# A minibinder on the loops and strands of a YkuD domain

An isoleucine on one of the target's loops formed the landmark of this site, with every helix of the starting minibinder reaching toward it. The target was a YkuD domain-containing protein from unclassified Candidatus Peregrinibacteria. All structures and binding outcomes here were computed, not measured.

Target sequence: MTSTLVASAIGSLSLLWFTPAHPVKIPIADWTPEVGDHLIVDTESNSGYLLRTDNSLYTEFPVITGQKRIVRYIGMTYNAATPDWHWVMKSRHIKGDHITYGSTGRFLRLYKDGTEYTHYGIHEHRSEDRMFGEVSRYQSMGCIIVQSTVLDIIEATYELNGEMLEVVTEEGVGPDVITRETLNEA

Starting binder, 67 residues: QDLDDLDFDMEEILFAEFLRSYFRDRDDLKNFLERQLRKLERASREDDSEEIRRHLRFVRKILRRYF

The two are predicted to dock like this:
Amino acid sequence: MTSTLVASAIGSLSLLWFTPAHPVKIPIADWTPEVGDHLIVDTESNSGYLLRTDNSLYTEFPVITGQKRIVRYIGMTYNAATPDWHWVMKSRHIKGDHITYGSTGRFLRLYKDGTEYTHYGIHEHRSEDRMFGEVSRYQSMGCIIVQSTVLDIIEATYELNGEMLEVVTEEGVGPDVITRETLNEA
Amino acid sequence: QDLDDLDFDMEEILFAEFLRSYFRDRDDLKNFLERQLRKLERASREDDSEEIRRHLRFVRKILRRYF
Repeated sequence: MTSTLVASAIGSLSLLWFTPAHPVKIPIADWTPEVGDHLIVDTESNSGYLLRTDNSLYTEFPVITGQKRIVRYIGMTYNAATPDWHWVMKSRHIKGDHITYGSTGRFLRLYKDGTEYTHYGIHEHRSEDRMFGEVSRYQSMGCIIVQSTVLDIIEATYELNGEMLEVVTEEGVGPDVITRETLNEA
Repeated sequence: QDLDDLDFDMEEILFAEFLRSYFRDRDDLKNFLERQLRKLERASREDDSEEIRRHLRFVRKILRRYF
């Protein structure tokens, strides 16, 4: 009886000692969307992360975000930077401009706090090879641009989650500051 | 084909699509552009600067291209 209890306790401690505190990276080629996956965009590094609900696993891809400047043009003043907000992706649109939105025209719209309509979205671009090859990724007027293969994954995740996807934009929110949920939490 | 893109530089294309995205209603965008055209035409009679000329060319190109 005592030996059985000791063996059980040792097994439990071994699991605790080997559980990482932060998400473990999966290469994007091996990433398969799952229900509850969510998206984080680090607007400092211009890196995107898809994560499991519990933050146990993540994958990483480059993103393009808005120019870090105030644009003044034709009597309009606009802060081109991508806002650091909480969003829900809640609608998909097919745009006719197959240069700006790529050959498929897909535009996945972001809603501030899940309720407020915005002009922001996530989409591909016909010129992705040139754009992702540039020194700076602060290139858009505020939308988040991803490579077409990444957009396929994001769209699949959106569809799998019932045509919704939780999205956060924030400076300095890489995997090293994201904490996994503990085994004893929800 | 992309021949229409040769009339616009990359910054102009970017801003044109931003305008089309920013305004929900096509008529609101047209009304905004027509208001800005009138303001820019008035300003150009008072000051013939390169910035005003550049903005006039852009607004006129967009109105011709999309309206």

That isoleucine, target I74, lay in a hydrophobic patch with Y73, M76, Y78 and M141. Binder helix 1 ran from there to a more polar region around target D97, T100 and Y101. Each variant was made from the reference, the best design up to that point.

## Helix 1 and its surroundings

In the R24P variant, predicted recognition of the target was far poorer than in the reference. Both arginine and proline at this binder loop position touched target Y117, so that contact did not explain the result. Proline may have constrained the backbone unfavorably.

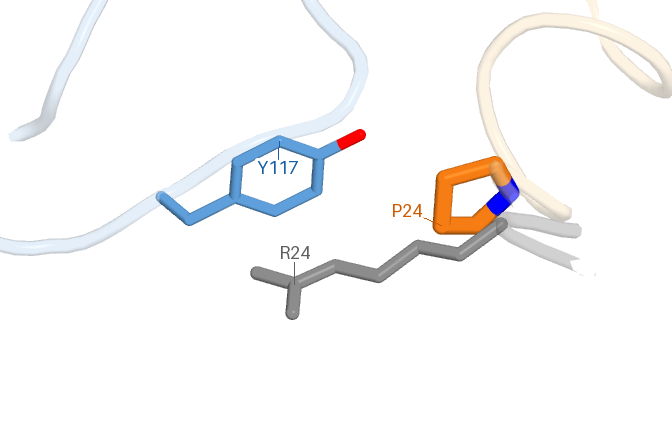
R24P beside target Y117, with the old side chain gray, the new one orange and the target's residues blue. Only one of the repeated predictions is pictured each time, with dashes for its possible hydrogen bonds; a bond that most other predictions lack is treated as absent in the text.

The E17T variant's engagement with the target was predicted to fade sharply. The helix 1 glutamate had lain against target D97 and T100 and hydrogen-bonded to Y101. The variant could not be placed reliably, perhaps because short, neutral threonine lacked the carboxylate's reach and bonding.

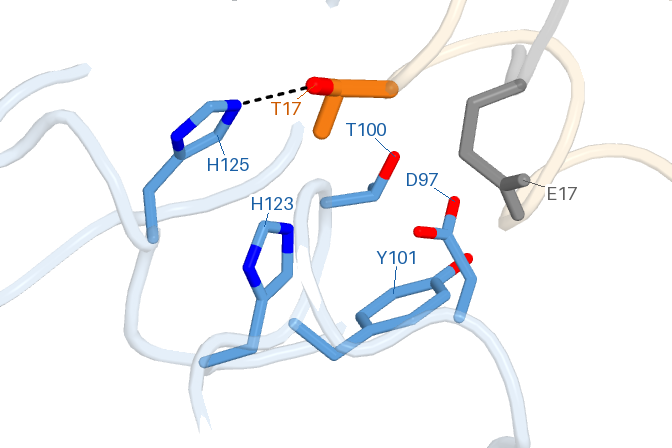
E17T with target D97, T100, Y101, H123 and H125.

Owing to Y22F, Q36R, A43R and S49D together, the modelled complex weakened greatly. Without its hydroxyl, binder residue 22 kept target M76 and H119 but lost Y78. Binder R36 gained a hydrogen bond to the target's I74 backbone, while positions 43 and 49 made no lasting contact. No single change could be blamed.

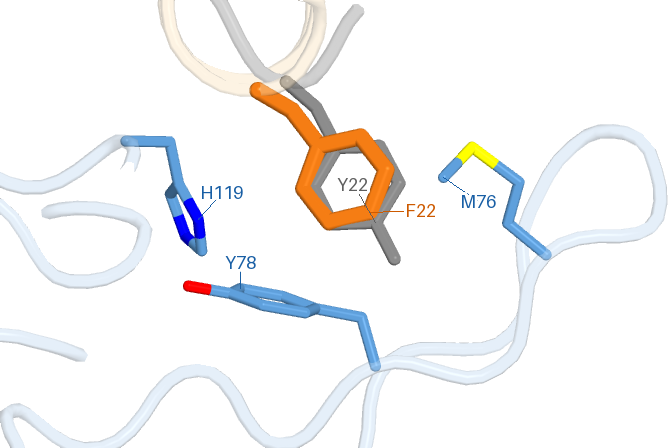
Y22F with target M76, Y78 and H119.

Regarding the target, the E17Q variant was a worse predicted binder than the reference. The amide replaced a like-charge approach to target D97 with a hydrogen bond, but lost the bond to target Y101. This suggested that reaching Y101 mattered more than relieving the repulsion.

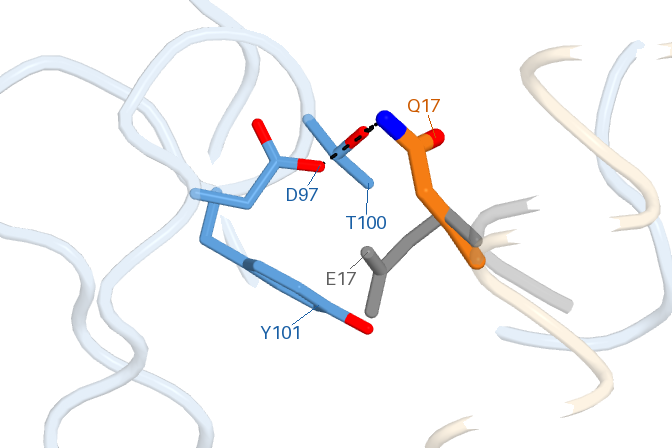
E17Q with target D97, T100 and Y101.

When it came to S21I, predicted binding got far worse. The helix 1 serine had hydrogen-bonded to the backbone of target H119; isoleucine instead pressed against target Y101, F107 and H119. The added nonpolar contact apparently did not repay the loss of the hydroxyl.

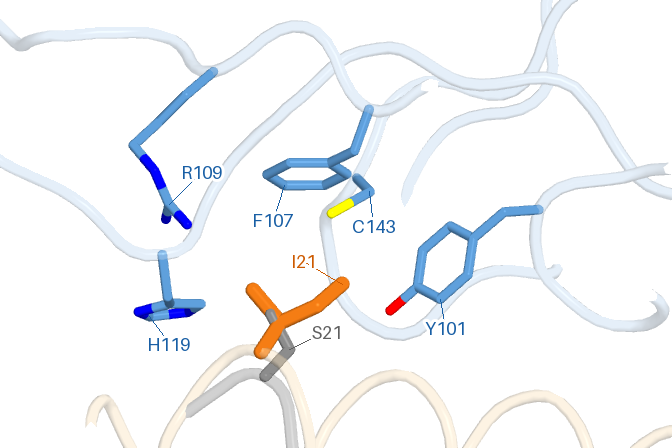
S21I among target Y101, F107, R109, H119 and C143.

## The helices around the isoleucine

Applied to the reference, F15W, Y22F, F23L and F58L together strongly disfavored computed binding. Binder F15 and F58 had both rested on target Y73 and I74, while binder Y22 and, marginally, F23 met target M76. No dependable arrangement emerged, and the effects of these aromatic replacements could not be separated.

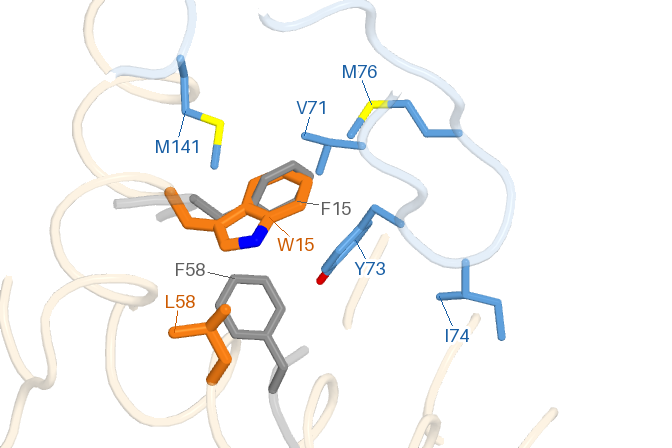
F15W and F58L with target V71, Y73, I74, M76 and M141.

In the F32R variant, predicted recognition was far poorer than in the reference. The helix 2 phenylalanine had covered target I74 and M76. The variant found no convincing fit, probably because a charged side chain suited that greasy surface badly.

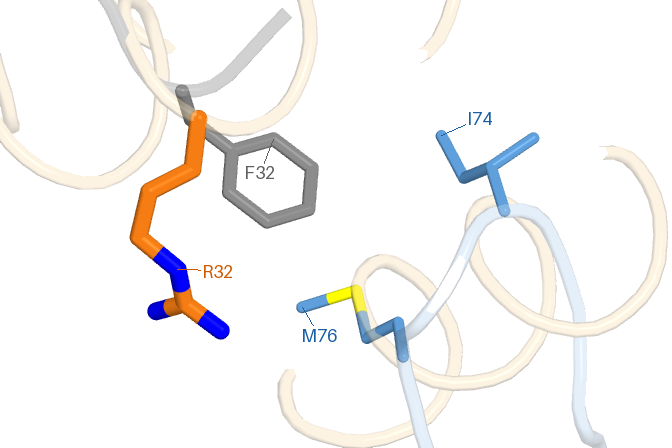
F32R laid onto the earlier design's pose, beside target I74 and M76.

The L33I variant's engagement was expected to fade. Either side chain on helix 2 only grazed target I74, although elsewhere binder S21 lost its bond to target H119. Branching nearer the backbone may have shifted the binder's own packing.

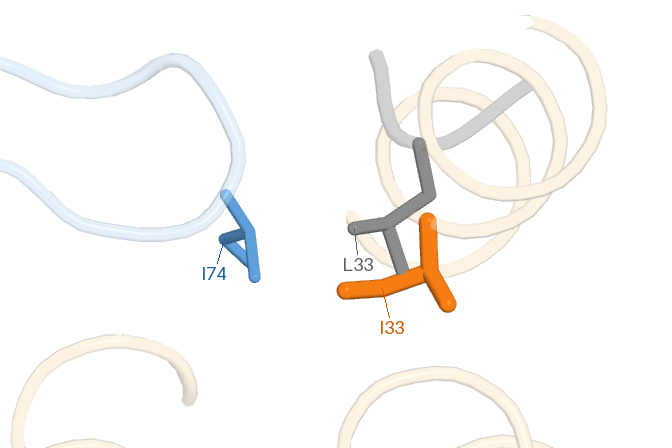
L33I near target I74.

Owing to H55D, the modelled complex strengthened, and this variant replaced the starting design as the reference. On helix 3, aspartate kept histidine's contact and backbone hydrogen bond with target I74 but gave up Y73. Elsewhere, binder E17 gained hydrogen bonds with target Y101 and H125, and binder M10 reached target R130. The benefit may therefore have come from a small reseating of the binder.

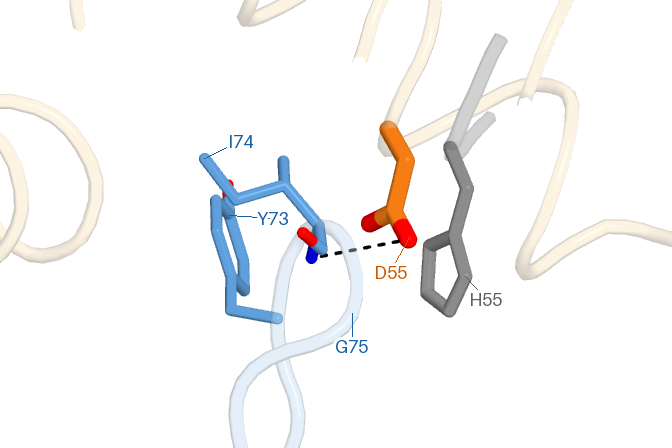
H55D with target Y73, I74 and G75.

## Along the face of helix 1

The variant combining D2N, E11A, F18N and Q36M was a far worse predicted binder than the reference. Binder D2 and E11 had formed salt bridges with target R126 and R69, respectively, and binder Q36 had bonded to the target's I74 backbone. Binder F18 had nestled among target M76, Y78, H119 and M141. Losing that ring was one plausible cause among several, but no trustworthy structure was obtained.

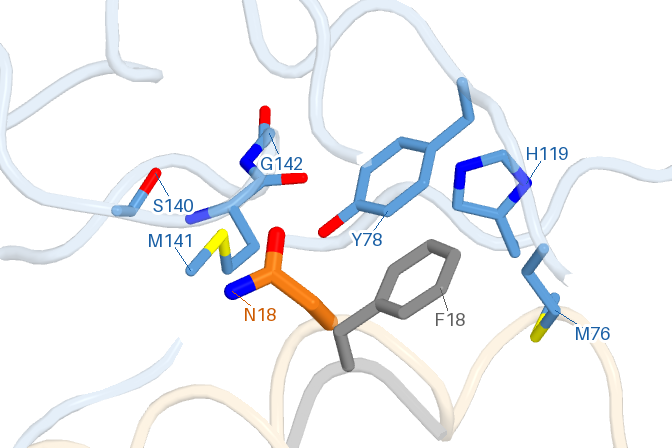
F18N laid onto the earlier design's pose, among target M76, Y78, H119 and M141.

With M10N, predicted binding got better, and the change was carried forward. Methionine, early in helix 1, had leaned on target R130, whereas asparagine hydrogen-bonded to target H125. Binder F8 and I13 also settled against target I99. A short amide seemed to suit this polar edge better than a long nonpolar chain.

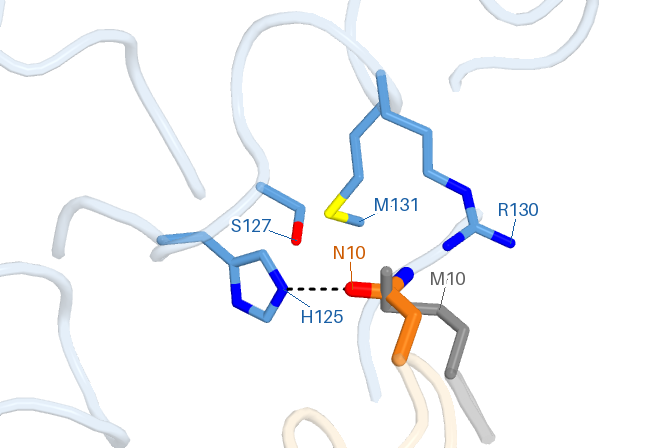
M10N with target H125, S127, R130 and M131.

Applied to this reference, F15H strongly disfavored predicted binding. The phenylalanine had lain against target Y73, I74 and Y78, and the variant's placement was uncertain. Within this sequence, the smaller, more polar ring apparently could not stand in for it.

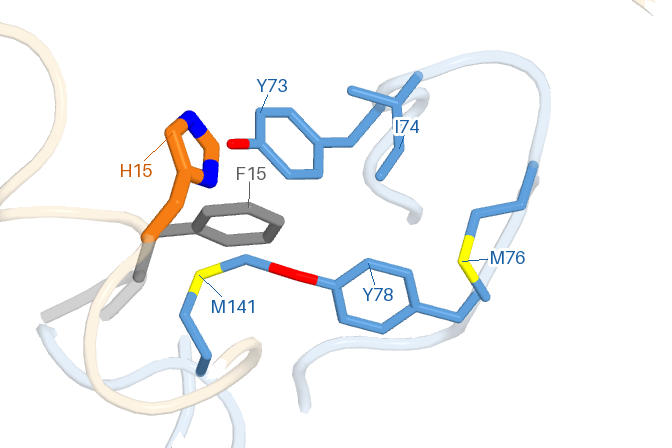
F15H with target Y73, I74, M76, Y78 and M141.

In the E11Q variant, computed recognition was about equal to that of the reference, which was retained. Glutamate's contact with target Y73 gave way to a hydrogen bond from glutamine to target Q67. The charge seemed dispensable here.

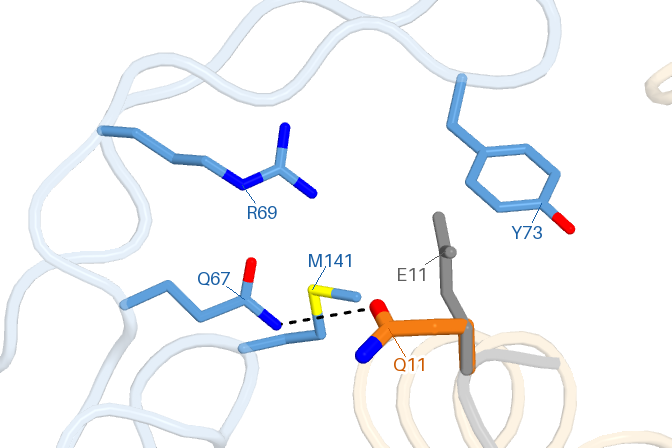
E11Q with target Q67, R69, Y73 and M141.

With E11I, Y22A, R24A and Y66H combined, engagement was predicted to fade sharply. Binder E11 had touched target Y73, and binder Y66 had hydrogen-bonded to target D97. The alanines removed side chains that had covered target M76, H119 and Y117. Lost surface was a reasonable explanation, but the variant had no reliable placement and no change was isolated.

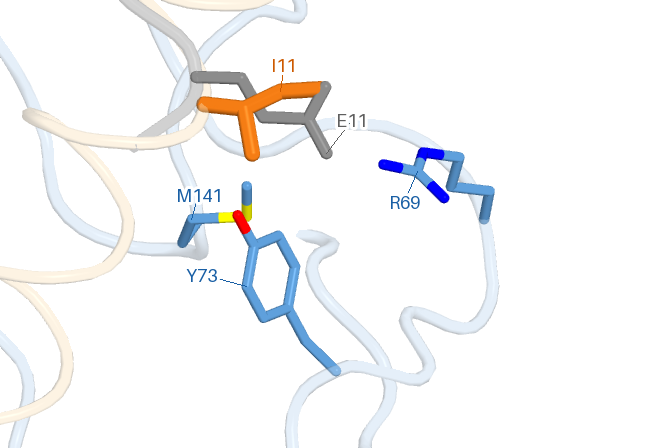
E11I laid onto the earlier design's pose, near target R69, Y73 and M141.

After A16L, the modelled complex stayed about as strong as before, and the reference stood. Leucine made fuller contact with target T100, which alanine had only brushed. However, binder I13 left target I99 and binder R20 lost its bond to T100, so gains and losses may have cancelled.

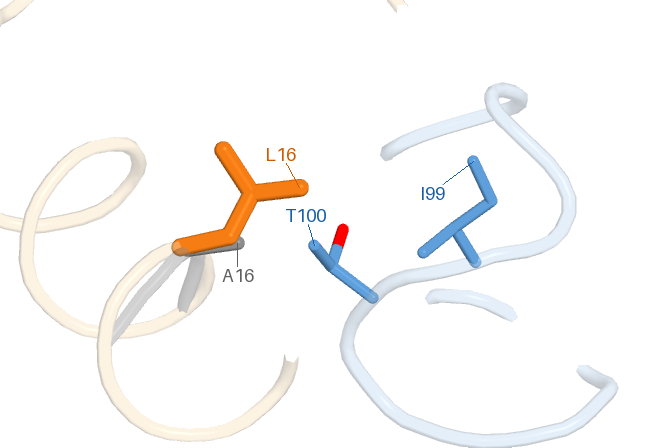
A16L with target I99 and T100.

The Y22L variant was a far worse predicted binder than the reference. Leucine kept tyrosine's contact with target H119 but lost M76, and binder F8 and I13 also drew away from target I99. Tyrosine's length and flat ring probably helped it span this part of the site.

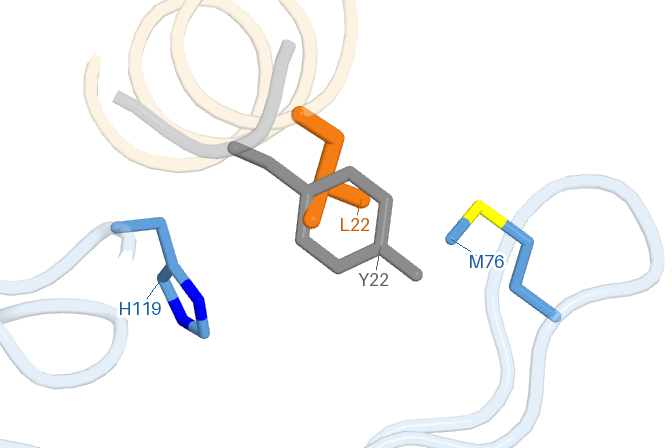
Y22L with target M76 and H119.

## The polar rim and the aromatic patch

When it came to R65E, predicted binding got far worse. The helix 3 arginine had hydrogen-bonded to the backbone of target D97 and touched I99, while glutamate held no persistent contact. A negative charge may have been unwelcome near that acidic loop.

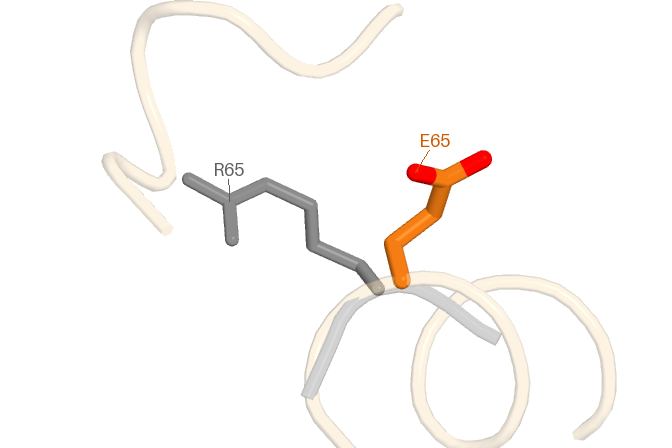
R65E, with the old binder laid onto the new pose and no target residue close enough to draw.

Applied together, E11Q, F15H, A16L and R26D favored predicted binding, and all were kept. Binder H15 retained target Y73, exchanged I74 for M141, and hydrogen-bonded to Y78, which phenylalanine's ring could not do. Binder Q11 left target Y73 and skimmed Q67 and M141, while binder L16 grazed target I99 and T100. On helix 2, D26 just reached target K95, where arginine had made no stable contact.

Alone, F15H had been very damaging in the predictions, E11Q and A16L had been neutral, and R26D was untested. Histidine's value thus seemed to depend on its companions, and no single change earned the credit.

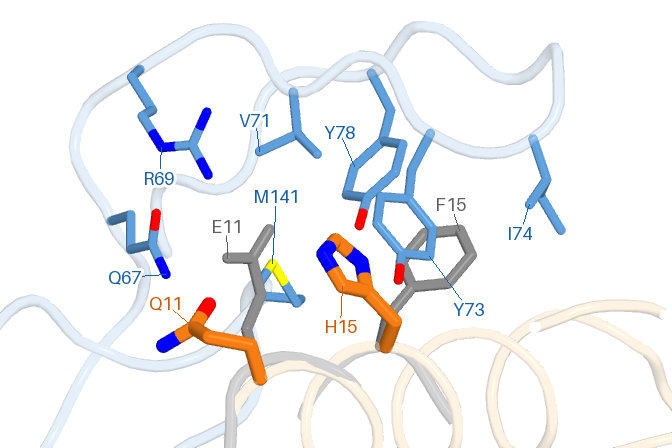
F15H and E11Q with target Q67, Y73, I74, Y78 and M141.

## The whole interface

This last variant was the best overall and a far better predicted binder than the start. It carried M10N, E11Q, F15H, A16L, R26D and H55D.

Final binder: QDLDDLDFDNQEILHLEFLRSYFRDDDDLKNFLERQLRKLERASREDDSEEIRRDLRFVRKILRRYF

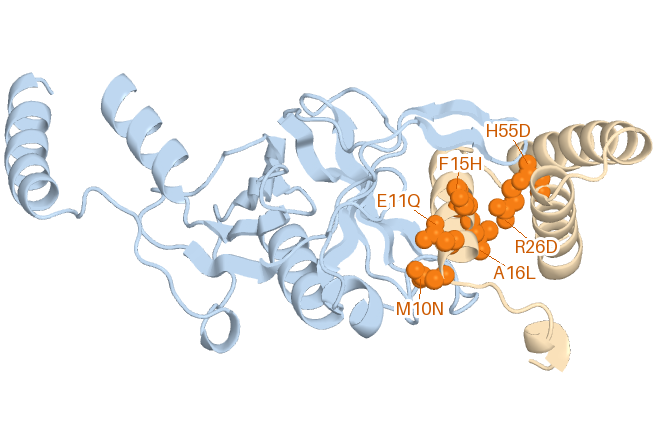
The final complex, with the target pale blue, the binder pale orange and side chains that differ from the start as orange spheres.

The predictions favored aromatic cover for the target's hydrophobic patch around I74 and M76. Single changes supported binder Y22 and F32, whereas the case for F18 and F58 rested on contacts and combined changes. Beside the patch, aspartate was preferred to histidine at binder position 55.

Along helix 1, they favored well-placed polar groups: asparagine at 10 for target H125, glutamate at 17 for target Y101 and H125, and a small serine at 21 for the backbone of target H119. Positions 11 and 16 tolerated glutamine and leucine, while position 15 accepted histidine only with accompanying changes.

The binder changes they disfavored were a shorter or neutral residue at 17, nonpolar bulk at 21, leucine at 22, proline at 24, a positive charge at 32, isoleucine at 33 and charge reversal at 65.